Side-chain edits at a nanobody interface with pyridoxamine 5'-phosphate oxidase

The target is a Streptomyces protein annotated as a pyridoxamine 5'-phosphate oxidase. The site considered here comprises several strands, their neighbouring loops and a small part of a helix.

Target sequence: MTETEADPHTEPAPPRGGPERKRHVLDRLAKEHDAWVATASSDGEPCLVPLSFVWDRGTLLMCTRRTNPTALNLTPGGPAVVTLDATRDVVHIEGTAVLEEGSGLDPASADAFAAALGWDPRDRKSWVYLRVTPHTVKSWREVNELAGRELMREGNWLV

Starting nanobody (VHH) sequence: QVQLVESGGGMVQPGGSLRLSCAASGFTFSDYWMSWVRRAPGKGPEWVSDITPRGGITYYADSVKGRFTISRDNAKNTLYLQMNSLKPEDTALYYCVKVDFIAEILIESWGQGTQVTVSS

All structures and binding outcomes described here come from computation rather than measurement. Residues are numbered sequentially along each chain, not by an antibody scheme. Each mutant is compared with the parent, meaning the best design up to that point. At the outset, the binder's framework and its first two binding loops, CDR1 and CDR2, lie mainly against target residues D123 to S126, while CDR3 reaches across to target L51, W119 and W127.

The first mutant changes A to G at position 103 in CDR3, where alanine only grazes target P50. Predicted binding is essentially unchanged, and the parent is kept. Glycine grazes the same proline, and binder E104 gains a hydrogen bond to target N68. The methyl group appears to contribute little.

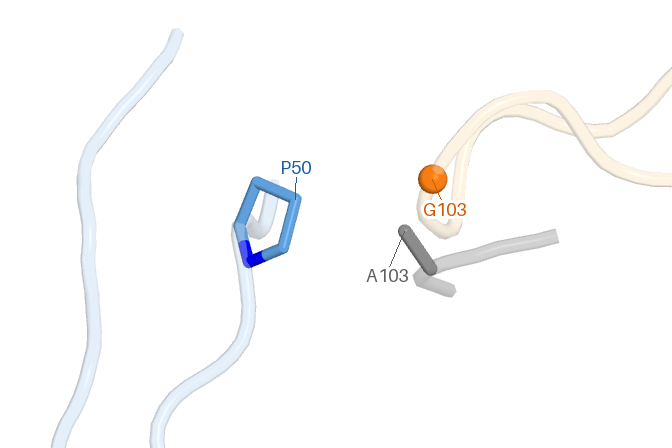
A to G at position 103 beside target P50, with the old side chain in gray, the new residue in orange and the target in blue. In every panel, a dashed line is a polar contact in that particular model; the text follows the consensus of the predictions, so the two can differ.

Next comes E to G at position 104, removing a CDR3 glutamate that rests against target L51 and hydrogen-bonds to T64. The modelled interaction gets much stronger, and this mutant becomes the parent. The glycine backbone hydrogen-bonds to target P50 and S52, while binder Y59 gains contact with target R66 and binder F101 with target L51. Losing the side chain probably lets the loop settle more comfortably against the target.

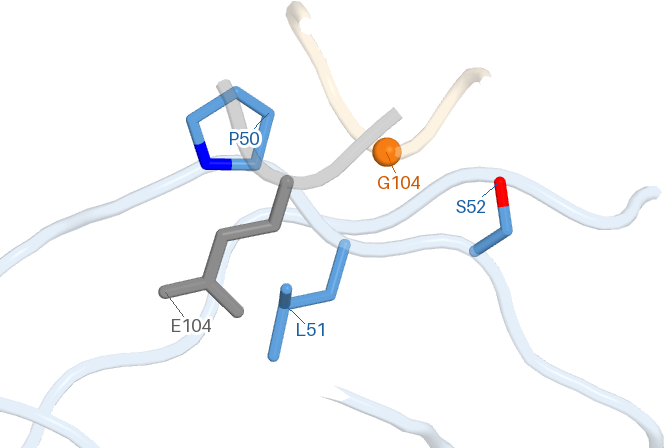
E to G at position 104 near target P50, L51 and S52, with the old binder superimposed on the new pose.

In CDR2, Y to D at position 59 replaces a ring lying against target R66, K125 and S126. The mutant is a far poorer predicted binder and is set aside. It cannot be placed reliably on the target, so its contacts are unknown. Although aspartate might complement the basic neighbours, charge apparently cannot substitute for tyrosine's broad surface.

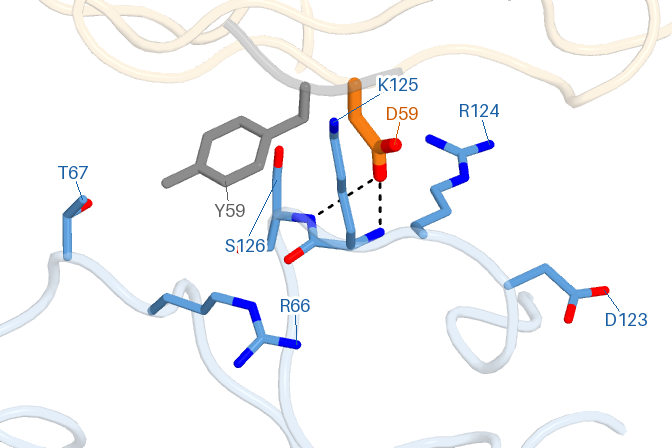
Y to D at position 59, with target residues including R66, K125 and S126.

Another mutant combines Y to S at position 59 with A to V at position 103, replacing the same tyrosine and an alanine that now sits against target P50. The modelled interaction weakens greatly, and neither edit is kept. No dependable binding arrangement emerges. Loss of the ring is a plausible cause, given the aspartate result, but the valine's effect cannot be separated.

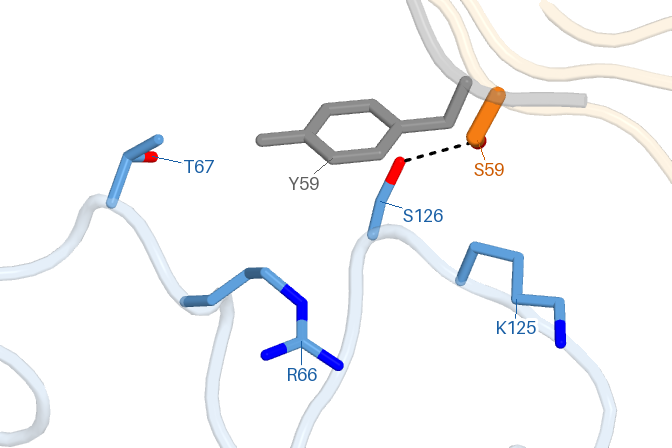
Y to S at position 59, with target R66, T67, K125 and S126.

Within CDR3, F to D at position 101 is paired with A to R at position 103. The phenylalanine contacts target L51, T64 and W127, and the alanine target P50. The result is a better predicted binder, and both edits are carried forward. Binder D101 forms a salt bridge with target R65 and still touches W127. Binder R103 lies along target D34, P50 and L51, forming a salt bridge with D34 and backbone hydrogen bonds with S52, while binder G104 gives up its earlier backbone bonds. Elsewhere, binder D50 switches its salt bridge from target R65 to R124. Better charge pairing may explain the gain, though this mutant alone cannot apportion it.

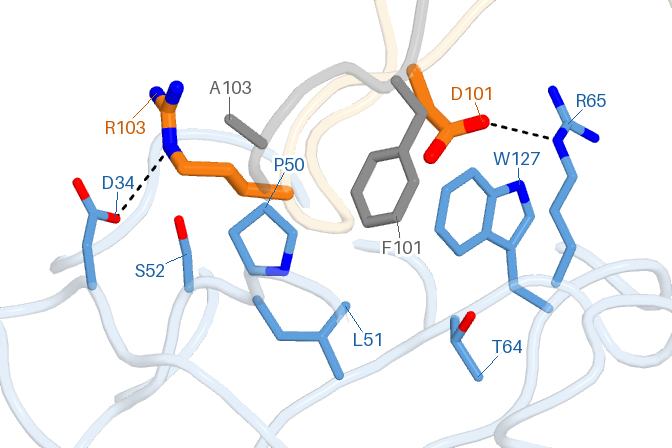
F to D at position 101 and A to R at position 103, with target residues including D34, S52, R65 and W127.

The edit R to G at position 103 then removes the side chain that reaches target D34, P50 and L51. The modelled interaction gets weaker, so arginine stays. Glycine preserves the backbone bonds to target S52 but loses the packing and salt bridge, and binder contacts with target T67 and R124 lapse elsewhere. This suggests that the arginine side chain itself contributes.

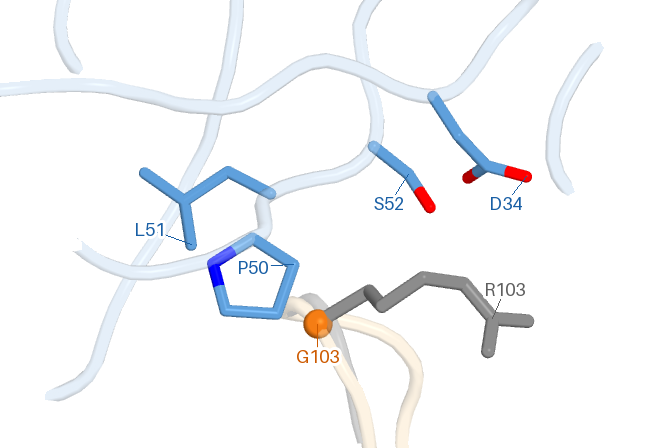
R to G at position 103, with target D34, P50, L51 and S52.

Further along CDR3, I to R at position 105 replaces an isoleucine nestled against target S52, L117 and W119. This is a poorer predicted binder, and the parent stands. The arginine forms a salt bridge with target D34 and a hydrogen bond with S52, but leaves L117 and W119. The new polar contacts seem not to repay the lost hydrophobic packing.

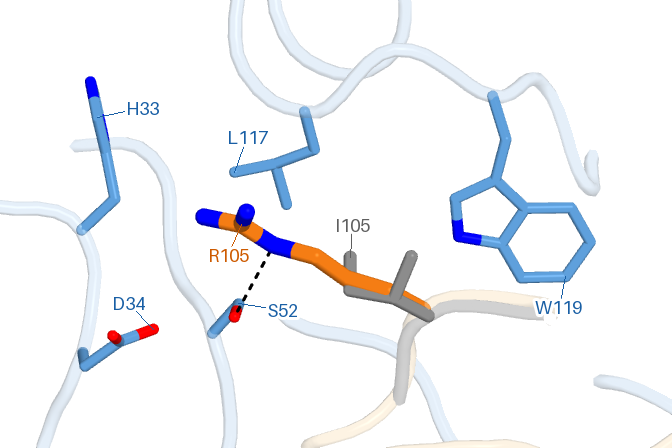
I to R at position 105, with target residues including D34, S52, L117 and W119.

The edit D to N at position 50 neutralises a CDR2 aspartate that pairs with target R124 and hydrogen-bonds to S126. Predicted binding falls sharply, and aspartate is retained. The mutant has no trustworthy placement from which to read contacts. Since the two side chains are nearly the same size, the negative charge probably matters beside this basic loop.

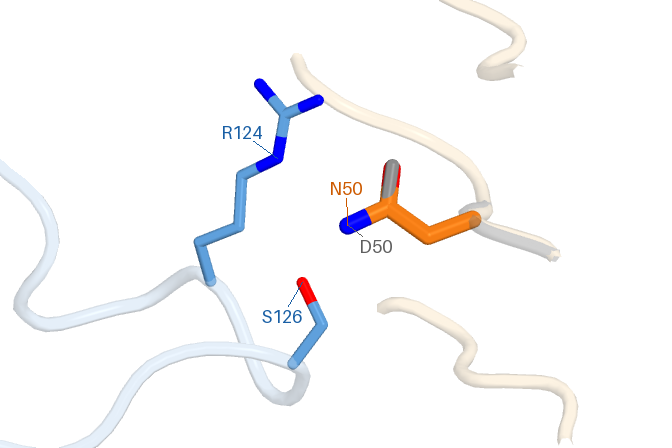
D to N at position 50 near target R124 and S126, with the mutant superimposed on the parent's pose.

At the base of CDR3, V to E at position 99 replaces a valine that only brushes target R65 and R124. The modelled interaction strengthens, making this the new parent. Glutamate forms salt bridges with both arginines, while binder S35 and D50 lose their bonds to target R124. A longer, acidic side chain appears well suited to reaching both positive charges.

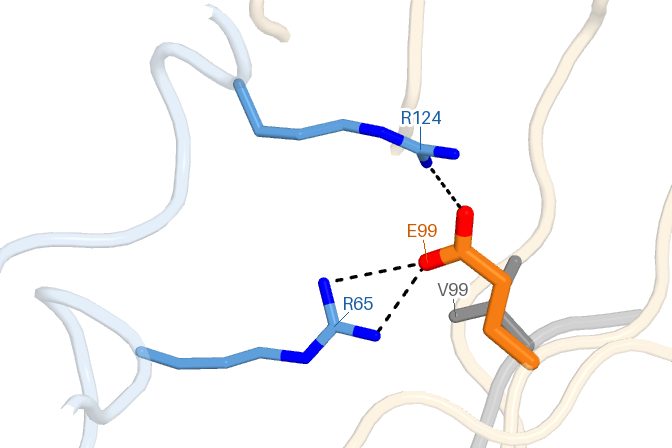
V to E at position 99, with target R65 and R124.

The edit L to W at position 106 enlarges a CDR3 residue seated against target W119 and W127. A much poorer predicted binder results, and leucine remains. The new ring touches both target tryptophans and also R124, but binder E108 loses its salt bridge to that arginine. The added bulk may disturb the neighbouring charge pairing.

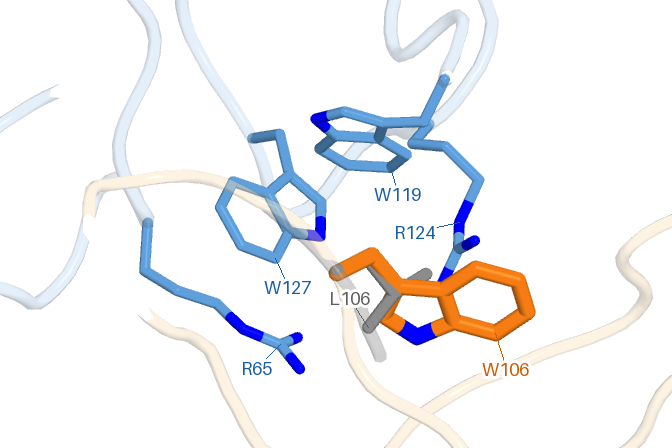
L to W at position 106, with target R65, W119, R124 and W127.

With G to Q at position 104, a side chain is added to a residue whose backbone now hydrogen-bonds to target W119. The modelled interaction gets weaker, and the edit is dropped. Glutamine contacts target L51, T64 and W127 and hydrogen-bonds to N68 and the R65 backbone, while binder D101 loses contact with target W127. As with the original glutamate, these contacts may be worth less than the room or flexibility that glycine provides.

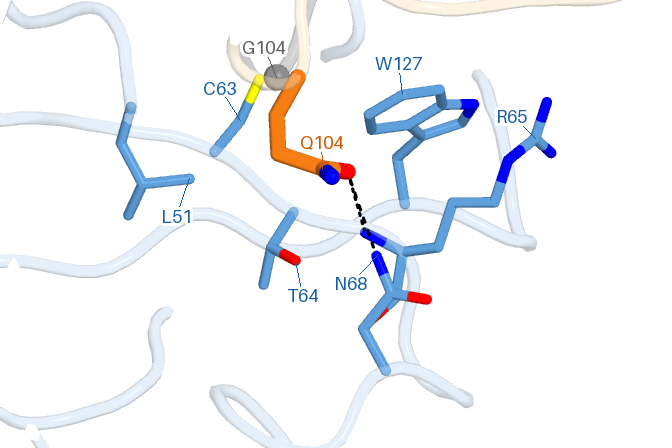
G to Q at position 104, with target residues including L51, T64, R65, N68 and W127.

Back in CDR2, D to Q at position 50 replaces an aspartate that, in this parent, hydrogen-bonds to target S126. The mutant is a poorer predicted binder and is not kept. Glutamine makes the same bond, so direct contacts do not explain the difference. A longer-range benefit of negative charge would fit both this and the asparagine result.

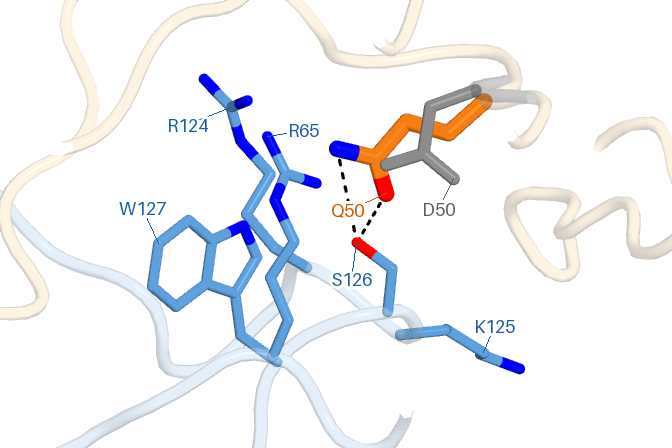
D to Q at position 50, with target R65 and R124 through W127.

The edit R to W at position 103 exchanges the arginine lying along target D34, P50 and L51 for an aromatic residue. Predicted binding weakens, leaving the parent in place. Tryptophan maintains contact with target P50 and L51 and backbone bonding to S52, but does not engage D34. Together with the glycine result, this points to the salt bridge as arginine's likely advantage.

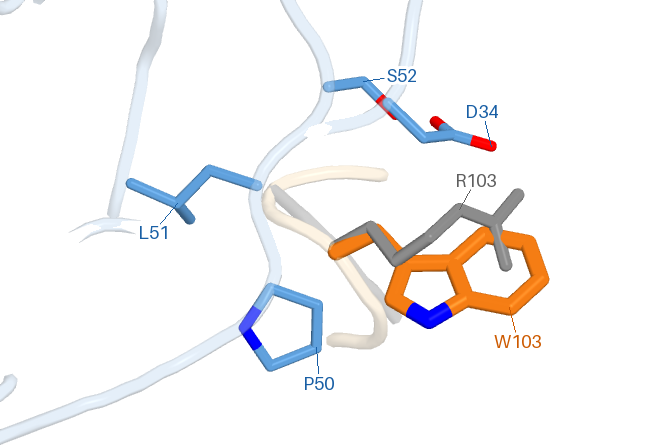
R to W at position 103, with target D34, P50, L51 and S52.

A double mutant joins D to Y at position 101 with G to E at position 104. The aspartate hydrogen-bonds to target N68 and touches W127, and the glycine backbone bonds to target W119. The modelled interaction becomes far weaker, and both edits are discarded. Tyrosine scarcely reaches target N68, whereas glutamate keeps the backbone bond, lies against target L51, C63, T64 and W127, and hydrogen-bonds to T64 and N68. Partly burying a charge there may be costly, although the tyrosine could share responsibility.

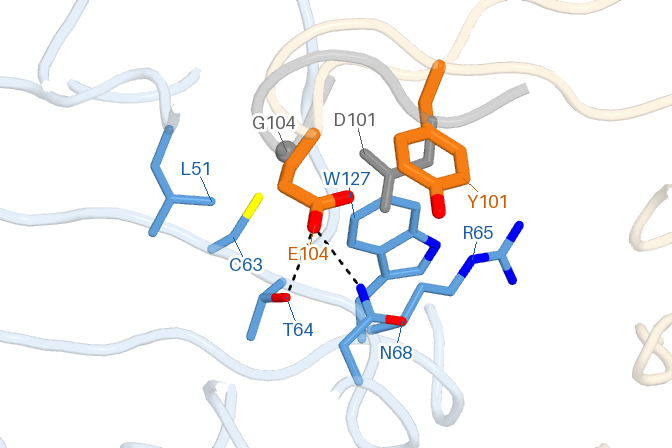
D to Y at position 101 and G to E at position 104, with target residues including L51, T64, N68 and W127.

On its own, D to M at position 101 replaces the same aspartate beside target N68 and W127. Predicted binding stays about level, and the parent is unchanged. Methionine rests against target W127 without the hydrogen bond, suggesting that neither that bond nor the charge is essential in this parent.

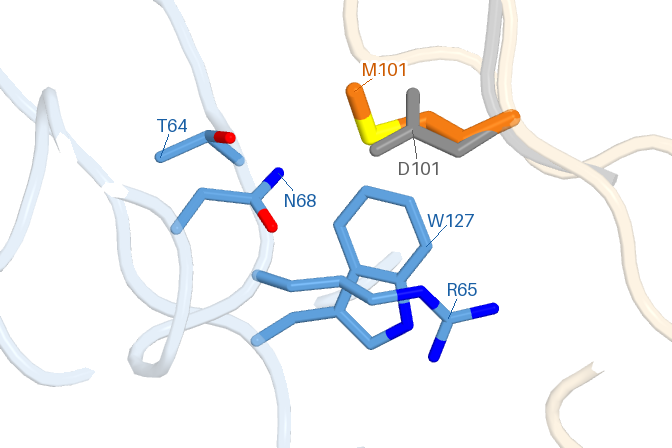
D to M at position 101, with target T64, R65, N68 and W127.

Another mutant couples E to Y at position 99 with L to V at position 106. The glutamate bridges target R65 and R124, and the leucine contacts target W119 and W127. This is a far poorer predicted binder, so neither edit is adopted. Tyrosine touches and hydrogen-bonds to target R124 but forms no salt bridge, and valine still meets both tryptophans. Binder D101 loses contact with target W127, and binder G104 its bond to target W119. Lost charge pairing and a looser CDR3 may both contribute.

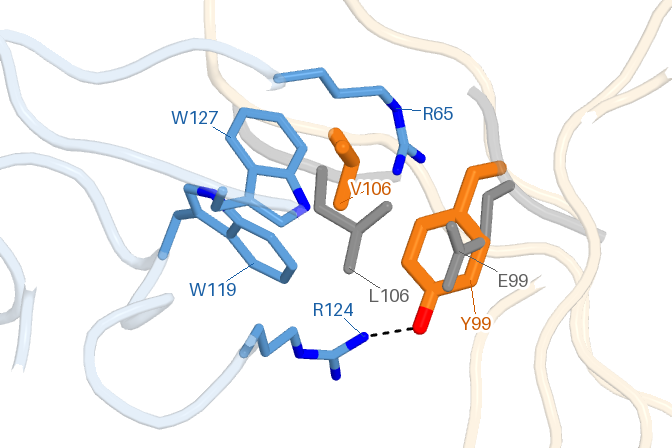
E to Y at position 99 and L to V at position 106, with target R65, W119, R124 and W127.

The best design overall carries V to E at position 99, F to D at position 101, A to R at position 103 and E to G at position 104. It is a far better predicted binder than the start, and its interface is modelled with confidence.

Final sequence: QVQLVESGGGMVQPGGSLRLSCAASGFTFSDYWMSWVRRAPGKGPEWVSDITPRGGITYYADSVKGRFTISRDNAKNTLYLQMNSLKPEDTALYYCVKEDDIRGILIESWGQGTQVTVSS

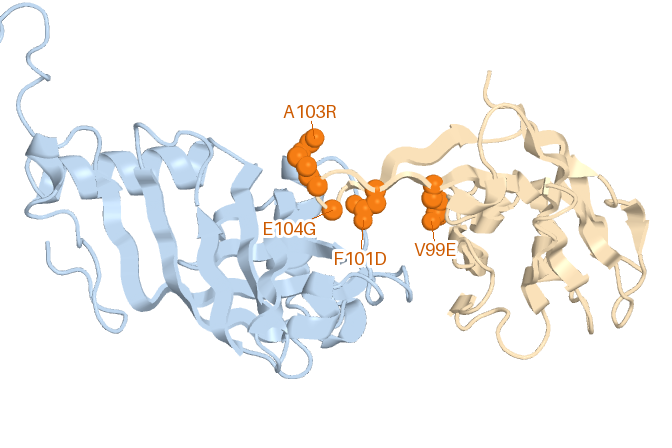
The whole final complex, with the target in pale blue, the binder in pale orange and side chains that differ from the start as orange spheres.

Against this target, the predictions favor matched charges around a compact, partly hydrophobic CDR3. Binder position 99 suits a glutamate that reaches target R65 and R124, position 103 an arginine facing target D34, and position 50 an aspartate beside the basic loop. Packing comes from binder Y59 against target R66, K125 and S126, and from the aliphatic binder residues I105 and L106 against target L117, W119 and W127. Glycine is preferred at binder position 104, while position 101 accepts aspartate or methionine. Binder W33 and W47 add packing, and binder D62 and E108 pair with target K125 and R124 respectively, though no mutant tests them. The predictions disfavor neutralising positions 50 or 103, removing the ring at 59, placing arginine at 105 or tryptophan at 106, and adding a long polar side chain at 104, even where the edit creates new contacts.